User: The target is small ribosomal subunit protein eS24 from Nitrososphaerota: MNIEVIQDRENPLLNRRELDLLIHYESSTPKREDLRKAISEKYGVEVERVIIEKMESLFGTRRARAHVHIYDTVEDAKRYERKHILRRHGLIMEEAKQVG

The starting binder is a nanobody: EVQLVESGGGVVQPGGSLRLSCAASGFTFKYNTLYWYRQAAGIERELIASIRYKGPPRYVKSVKGRFTISRDNSENTMYLQMNSLRAEDTGLYYCAKEGNFIPVGDYYPNRNDLYWGQGTLVTVSS

In silico complex, binder last:
């Protein structure tokens, strides 16, 4: 896959960097974890600081869009990111089945 | 616009030292990966060192232990401290800034995606 940075901006109110990416792929839709690893490696930050907030395929084009948050710390990610997204990234535990 | 200006090149004897500087403007310096490349006569430019936003610097085997890359984010300047210089270190030294594509599975960037300085000449001769 080939990852293009479309926009890169600071959000100091939430202690994060925000990226809008365009991903070009040849065969299969990119996996979230492969994208997280590439971004972690590029910037030299822990993978836990890299949150894929959104990734959507562009039907019929072999391209995908992603919106990514890179937090200043893992604790900032846990503080400011939505719980559903944190769970999807394995940063907090699945909620207990106490209600069903 | 992105600008990169190298300085500090010169003539030095074998075993000597030089410090190169790369003054940068037109982008958010601290977040960008920066590189030093060198080019000997008749050879393709080769990556010699890189420095990311975070994490340790990286070096090719031929300069590891002799060269130190560093950055001063308050001055928007990258440095290359070159010690124990050898004749084979002679060449045109370029600083470079990462482009708009994130590398996947390989640390070596596509050279056509980079932003380049003009180069500074280093000559190691007796």
């Amino acid at each position: 896959m080939n990852i293009e940075v479309i926009q890169d901006r600071e959000n100091p109110l939430l202690n994060r960097r925000e990226l809008d990416l365009l991903i070009h792929y040849e065969s299969s839709t990119p996996k979230r974890e492969d994208l997280r690893k590439a971004i972690s490696e590029k910037y030299g930050v822990e993978v836990e600081r890299v949150i894929i907030e959104k990734m959507e395929s562009l039907f019929g084009t072999r391209r995908a869009r992603a919106h990514v948050h890179i937090y200043d710390t893992v604790e900032d990610a846990k503080r400011y990111e939505r719980k559903h997204i944190l769970r999807r990234h394995g940063l907090i535990m699945e909620e207990a089945k106490q209600v069903g | 616009e992105v600008q990169l200006v190298e300085s500090g090149g010169g003539v030095v004897q074998p075993g000597g030292s030089l410090r190169l500087s790369c003054a940068a403007s037109g982008f958010t310096f601290k977040y960008n990966t920066l590189y030093w490349y060198r080019q000997a006569a008749g050879i393709e430019r080769e990556l010699i060192a890189s420095i990311r936003y975070k994490g340790p610097p990286r070096y090719v085997k031929s300069v590891k232990g002799r060269f130190t890359i560093s950055r001063d984010n308050s001055e928007n300047t990258m440095y290359l401290q070159m010690n124990s210089l050898r004749a084979e270190d002679t060449g045109l030294y370029y600083c470079a800034k990462e482009g708009n594509f994130i590398p996947v599975g390989d640390y070596y960037p596509n050279r056509n995606d980079l932003y380049w300085g003009q180069g500074t000449l280093v000559t190691v001769s007796s």

Where is the site?

Expert: It spans target strand residues including Asn2 to Val5, Glu10 and Arg17, a helix bearing Ala38, Glu41, Lys42 and Tyr43, and the loop residues Met1, Gly44 and Val45. Numbering runs sequentially along each chain, without an antibody scheme. All structures and binding outcomes here are predictions from a modeled interface, not measurements.

User: What happens with lysine 30 to histidine and arginine 58 to histidine in the binder?

Expert: These sit in the binding loops CDR1 and CDR2, with unknown contacts because the start has no reliable placement on the target. The candidate scores below the start, which remains the working design. It has no reliable placement either, so contacts cannot explain the difference.

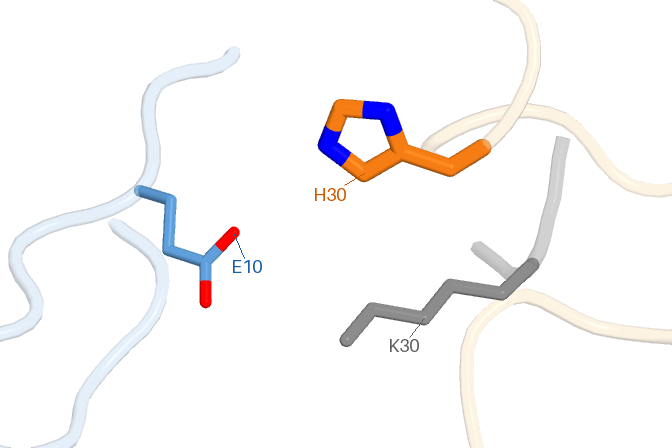
Lysine 30 to histidine near target Glu10, with the old side chain gray, the new one orange and target residues blue. The close-ups each come from a single predicted structure, whose polar contacts are dashed; some don't hold up in repeat predictions, and the text doesn't count them.

User: And tyrosine 53 to phenylalanine with aspartate 106 to glycine?

Expert: These CDR2 and CDR3 residues also have no assignable contacts at the start. The pair brings a predicted gain and becomes the working design. The binder now takes a defined position, with Phe53 against target Tyr43 and Gly106 making no lasting contact. Shedding a hydroxyl may ease packing, or glycine may relax the loop, but neither substitution can be credited alone.

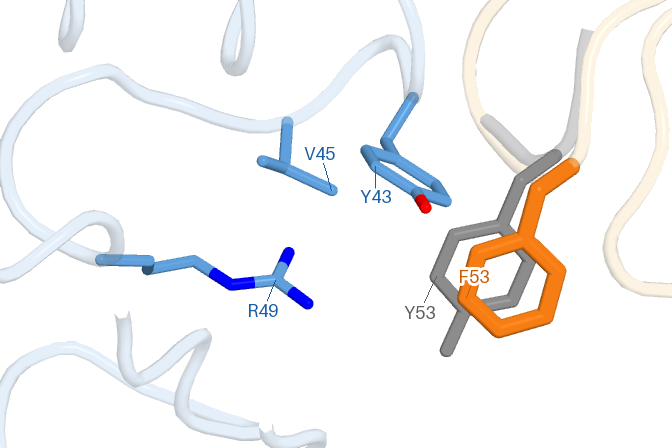
Tyrosine 53 to phenylalanine, with target Tyr43, Val45 and Arg49.

User: What about proline 103 to leucine?

Expert: Pro103 in CDR3 only grazes target Ala38. Leucine is predicted to diminish binding, and the placement becomes uncertain. Proline restricts the backbone, so its value may lie in shaping the loop.

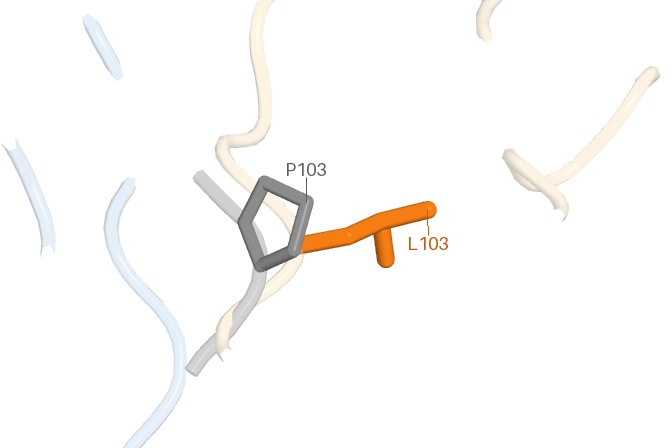
Proline 103 to leucine, with no target residue near enough to draw.

User: How does arginine 58 to glycine fare with isoleucine 102 to arginine?

Expert: Arg58 forms a salt bridge with target Glu41. Ile102 in CDR3 pairs its backbone with target Ile3 and nestles among Ile3, Val5, Ala38 and Lys42. The result is a large predicted loss, with no dependable docking. Removing a charge pair and pushing a charge into a largely nonpolar patch could both contribute.

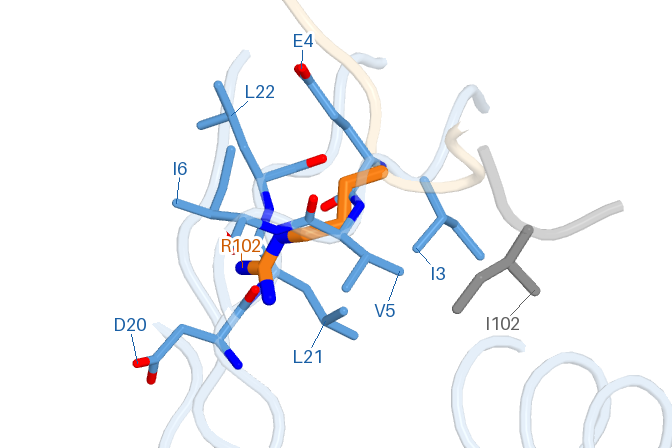
Isoleucine 102 to arginine, overlaid on the earlier pose, with target residues including Ile3, Val5 and Leu21.

User: Phenylalanine 53 to leucine?

Expert: Phe53 rests against target Tyr43. The leucine candidate underperforms in silico and cannot be placed with confidence. Leucine is also hydrophobic, so the size or flat face of the phenyl ring probably matters here.

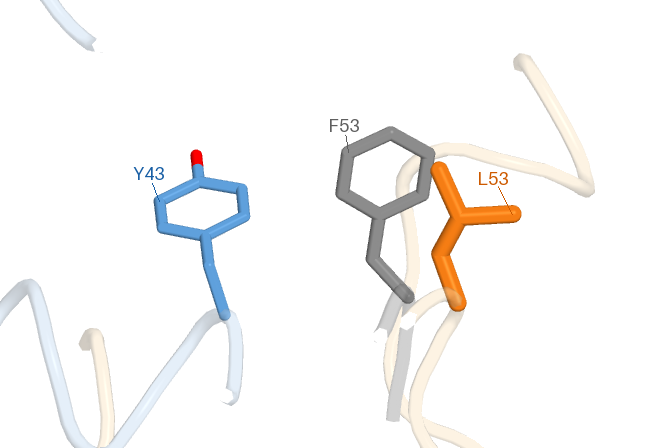
Phenylalanine 53 to leucine, overlaid on the earlier pose beside target Tyr43.

User: What does arginine 58 to tyrosine do?

Expert: Arg58 pairs with the negative charge of target Glu41. This candidate is a poorer predicted binder, with an unsettled position. Neutral tyrosine cannot form that salt bridge, which is the likely cost.

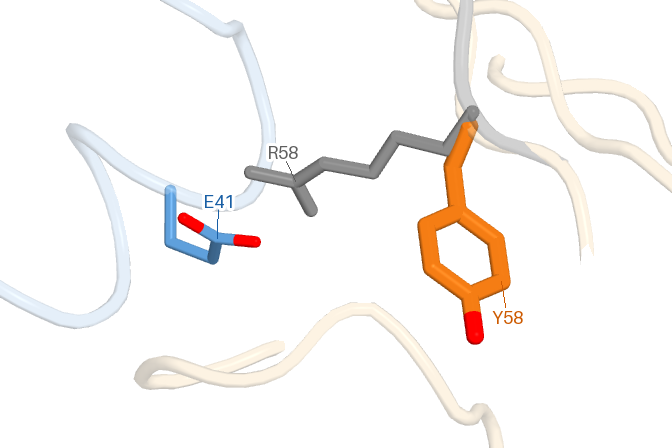
Arginine 58 to tyrosine, overlaid on the earlier pose beside target Glu41.

User: And phenylalanine 101 to tyrosine?

Expert: Phe101 in CDR3 lies across target Asn2 and Glu4. The candidate scores about level with the working design, which keeps phenylalanine. Tyrosine touches the same residues, and binder Ile102 adds a contact with target Leu21. The extra hydroxyl seems tolerated without being useful.

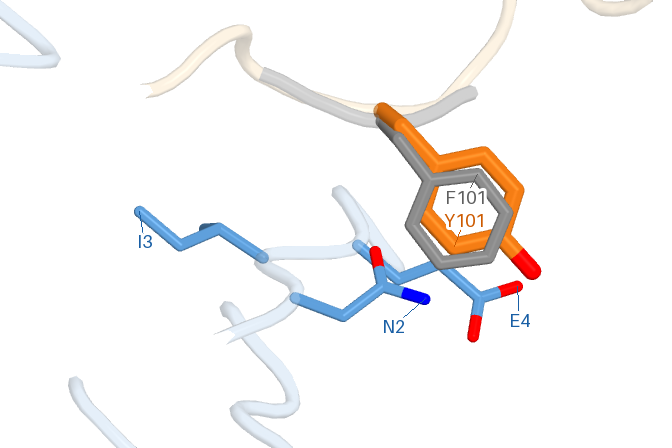
Phenylalanine 101 to tyrosine, with target Asn2, Ile3 and Glu4.

User: What about arginine 52 to serine plus lysine 54 to serine?

Expert: Both are in CDR2. Arg52 forms a salt bridge with target Glu41, hydrogen-bonds to its backbone, and touches Tyr43 and Gly44. Lys54 shares a backbone hydrogen bond with target Tyr43 and leans on Gly44 and Val45. The pair gives a predicted loss and no clear binding geometry. Serine probably lacks the reach or charge needed at one or both positions.

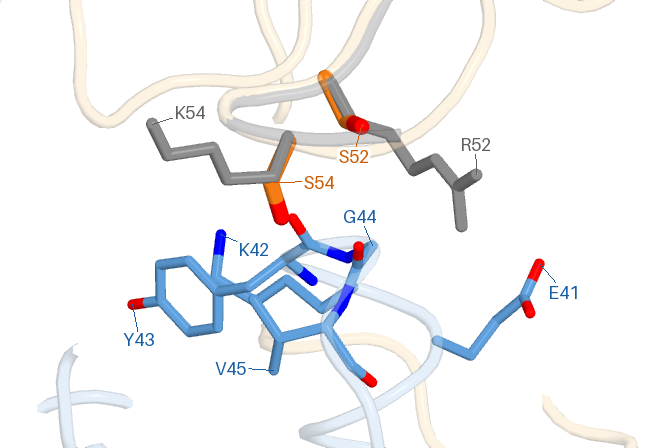
Arginine 52 and lysine 54 to serine, overlaid on the earlier pose, with target Glu41 through Val45.

User: Arginine 58 to serine with tyrosine 107 to leucine?

Expert: Arg58 has its bridge to target Glu41, while Tyr107 in CDR3 has no consistent target partner. The candidate scores below the working design, and its docking is uncertain. The missing charge is a plausible cause, though leucine may share responsibility.

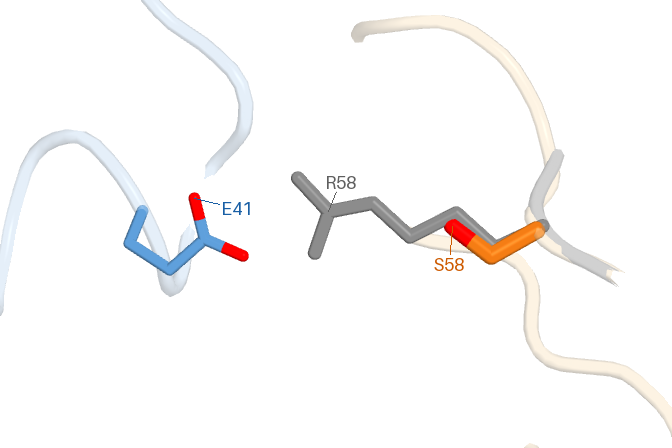
Arginine 58 to serine, overlaid on the earlier pose beside target Glu41.

User: Suppose threonine 33 to arginine accompanies phenylalanine 101 to tyrosine?

Expert: Thr33 in CDR1 hydrogen-bonds to the backbone of target Lys42, and Phe101 covers target Asn2 and Glu4. Together the substitutions are predicted to diminish binding, leaving no trustworthy pose. Since Tyr101 alone makes little difference, suspicion falls on Arg33, which may be too long for a spot so near the target backbone.

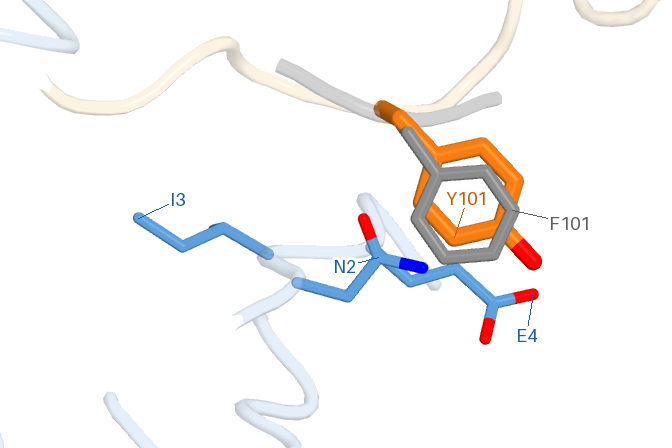
Phenylalanine 101 to tyrosine beside target Asn2, Ile3 and Glu4.

User: How about tyrosine 107 to histidine?

Expert: Tyr107 makes no persistent contact with the target. Histidine underperforms in silico, and the binder's position becomes unclear. The contacts do not explain this result.

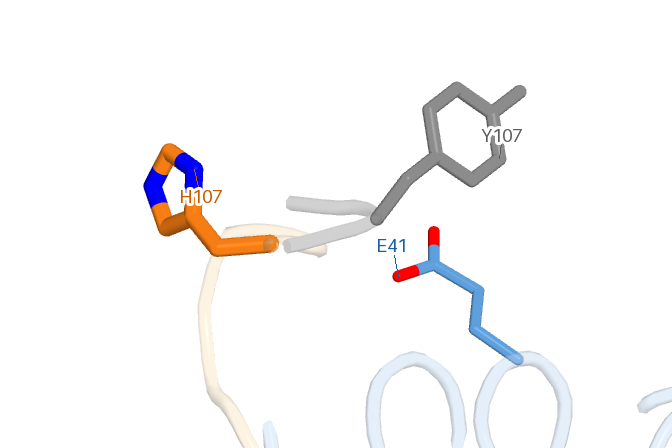
Tyrosine 107 to histidine, with target Glu41.

User: And lysine 54 to phenylalanine?

Expert: Lys54 bonds backbone to backbone with target Tyr43 and lies along Gly44 and Val45. The substitution is a predicted loss, with no convincing placement. Phenylalanine could in principle keep the backbone bond, so a bulky ring may simply suit the end of this helix less than a flexible, charged chain.

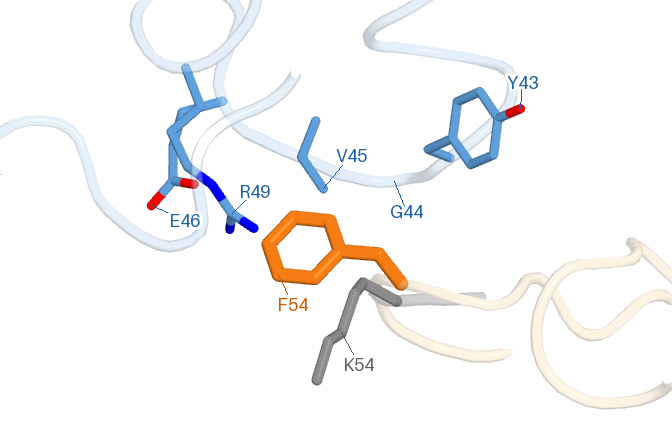
Lysine 54 to phenylalanine, overlaid on the earlier pose, with target Tyr43 through Glu46 and Arg49.

User: What does arginine 52 to proline do?

Expert: Arg52 holds both the side chain and backbone of target Glu41, besides touching Tyr43 and Gly44. Proline makes a poorer predicted binder whose docking is unresolved. It offers neither a charge nor a hydrogen-bond donor, and may also distort CDR2.

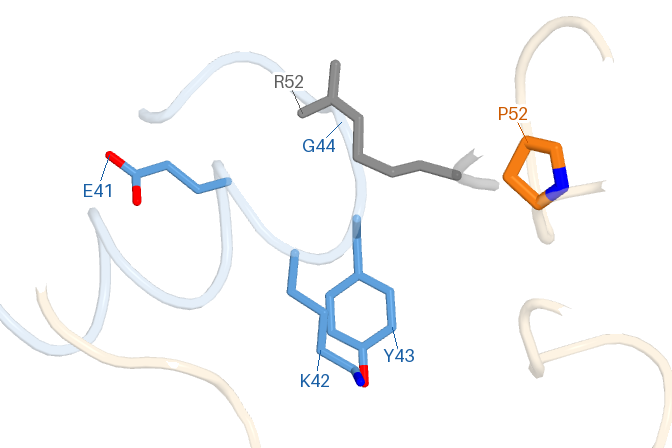
Arginine 52 to proline, with target Glu41 through Gly44.

User: Tyrosine 31 to histidine?

Expert: Tyr31 in CDR1 hydrogen-bonds to target Glu10 and sits against Glu10 and Arg17. Histidine outperforms it in silico and joins Phe53 and Gly106 in the working design. His31 still touches both residues, but trades the Glu10 hydrogen bond for a backbone-mediated one with Arg17. The smaller ring may let the loop settle more comfortably.

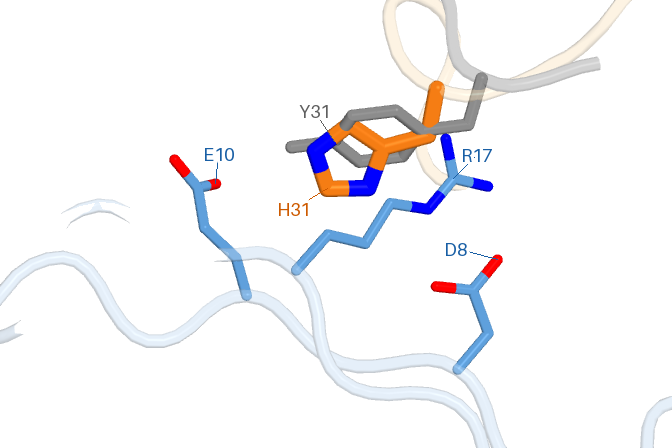
Tyrosine 31 to histidine, with target Asp8, Glu10 and Arg17.

User: What about isoleucine 102 to leucine?

Expert: Ile102 has its backbone bond to target Ile3 and packs among Ile3, Val5, Ala38 and Lys42. The candidate scores far below the working design and has no dependable pose. The two side chains match in size and are both nonpolar, which points to shape: leucine branches farther from the backbone and may fit awkwardly between strand and helix.

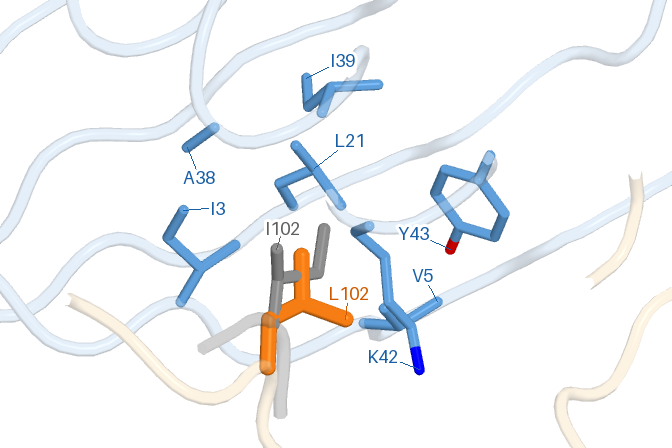
Isoleucine 102 to leucine, with target residues including Ile3, Val5, Ala38 and Lys42.

User: And glutamate 98 to aspartate with phenylalanine 101 to tryptophan?

Expert: Glu98 in CDR3 forms a salt bridge with target Lys42, and Phe101 rests on target Asn2 and Glu4. The predicted loss is large, and the placement becomes unreliable. Aspartate may fall short of the lysine, or tryptophan may crowd the strand. This candidate cannot separate the two.

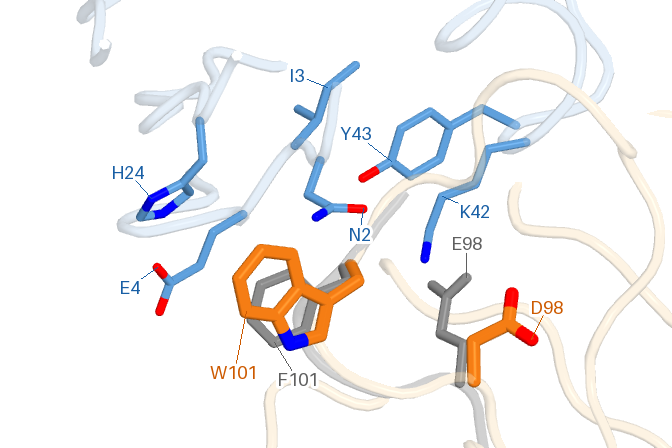
Glutamate 98 to aspartate and phenylalanine 101 to tryptophan, with target residues including Asn2, Glu4 and Lys42.

User: How does isoleucine 102 to tyrosine fare?

Expert: Ile102 spans target Ile3 and Val5 on the strand and Ala38 and Lys42 on the helix. Tyrosine is predicted to boost binding greatly and enters the working design. It keeps the backbone pairing with Ile3, lies against Ile3 and Lys42, and adds a backbone-mediated hydrogen bond with Asn2. Binder Val104 gains a backbone bond to target Met1 and contact with Ala38, while binder His31 loses touch with Glu10. The flat ring may seat CDR3 so that it follows the target strand farther than either branched side chain allows.

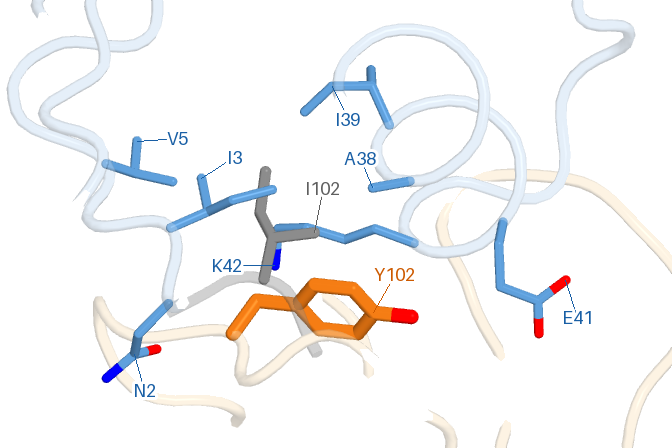
Isoleucine 102 to tyrosine, with target residues including Asn2, Ile3, Ala38 and Lys42.

User: What about arginine 58 to tyrosine with asparagine 100 to valine?

Expert: Arg58 pairs with target Glu41, and Asn100 in CDR3 shares a backbone hydrogen bond with target Val5. This is a much poorer predicted binder, and its pose shifts. Tyr58 finds no stable partner, and Val100 lies against target Asn2, Ile3 and Glu4. Binder His31 moves from target Arg17 to Lys42 and Tyr43, binder Thr28 bonds to target Asp8, and Arg52 loses its bond to the Glu41 backbone. Tyr58 alone is unfavorable in an earlier design, so it probably contributes, but the share due to Val100 is unknown.

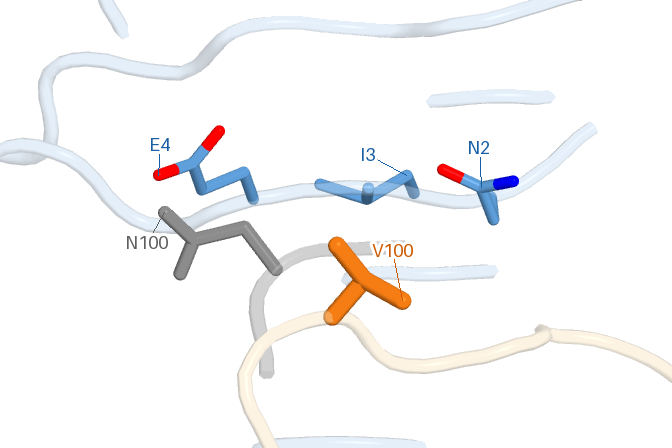
Asparagine 100 to valine, with the old binder overlaid on the new pose beside target Asn2, Ile3 and Glu4.

User: And arginine 52 to leucine?

Expert: Arg52 engages target Glu41 through charge and a hydrogen bond, and contacts Tyr43 and Gly44. Leucine underperforms by a wide margin in silico, with no credible docking. As with proline, the likely cost is the loss of both polar links to Glu41.

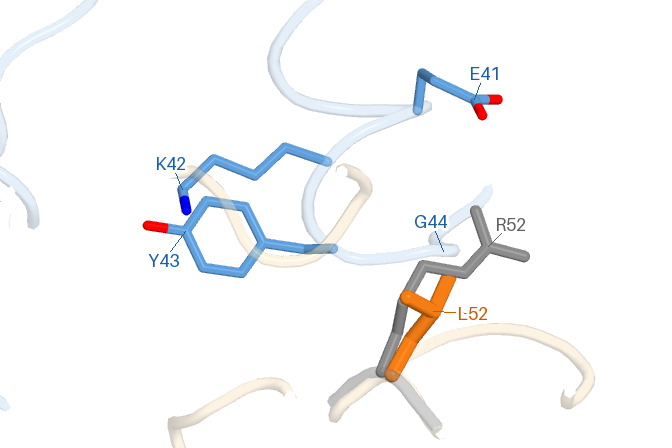
Arginine 52 to leucine, overlaid on the earlier pose, with target Glu41 through Gly44.

User: Which design comes out best overall?

Expert: The one carrying tyrosine 31 to histidine, tyrosine 53 to phenylalanine, isoleucine 102 to tyrosine and aspartate 106 to glycine. It scores far above the start, and its interface is predicted with confidence.

Its sequence is: EVQLVESGGGVVQPGGSLRLSCAASGFTFKHNTLYWYRQAAGIERELIASIRFKGPPRYVKSVKGRFTISRDNSENTMYLQMNSLRAEDTGLYYCAKEGNFYPVGGYYPNRNDLYWGQGTLVTVSS

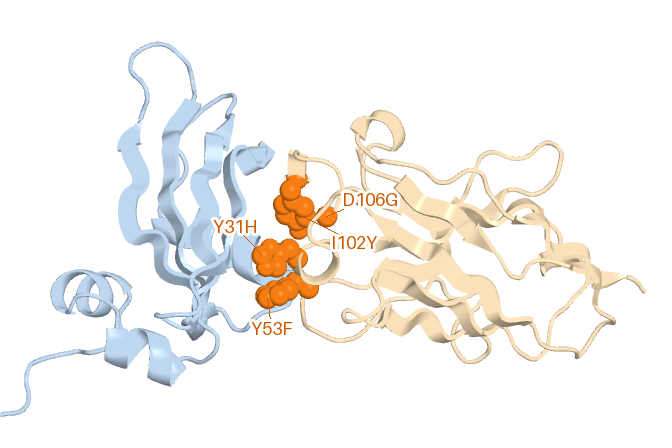
The whole final complex, with the target pale blue, the binder pale orange and side chains that differ from the start as orange spheres.

User: So what does this target want from a binder?

Expert: The predictions favor a CDR3 that runs along the start of the target chain, with binder Asn100, Tyr102 and Val104 bonding backbone to backbone with Val5, Ile3 and Met1. At position 102, tyrosine ranks well above isoleucine, and leucine well below. Position 101 accepts phenylalanine or tyrosine.

Around the helix, they favor long, complementary charges: binder Arg52 and Arg58 for target Glu41, and probably binder Glu98 for target Lys42. Phe53 supplies a ring against target Tyr43 and Val45, while binder Lys54 and Gly55 make backbone bonds to Tyr43 and Gly44. In CDR1, histidine is preferred to tyrosine at 31, beside target Arg17, and Lys30 pairs with target Glu10.

The predictions argue against replacing either arginine, against leucine at 53 or phenylalanine at 54, and probably against arginine at 33. They also favor keeping Pro103 and Tyr107, which appear to matter despite having little or no contact with the target.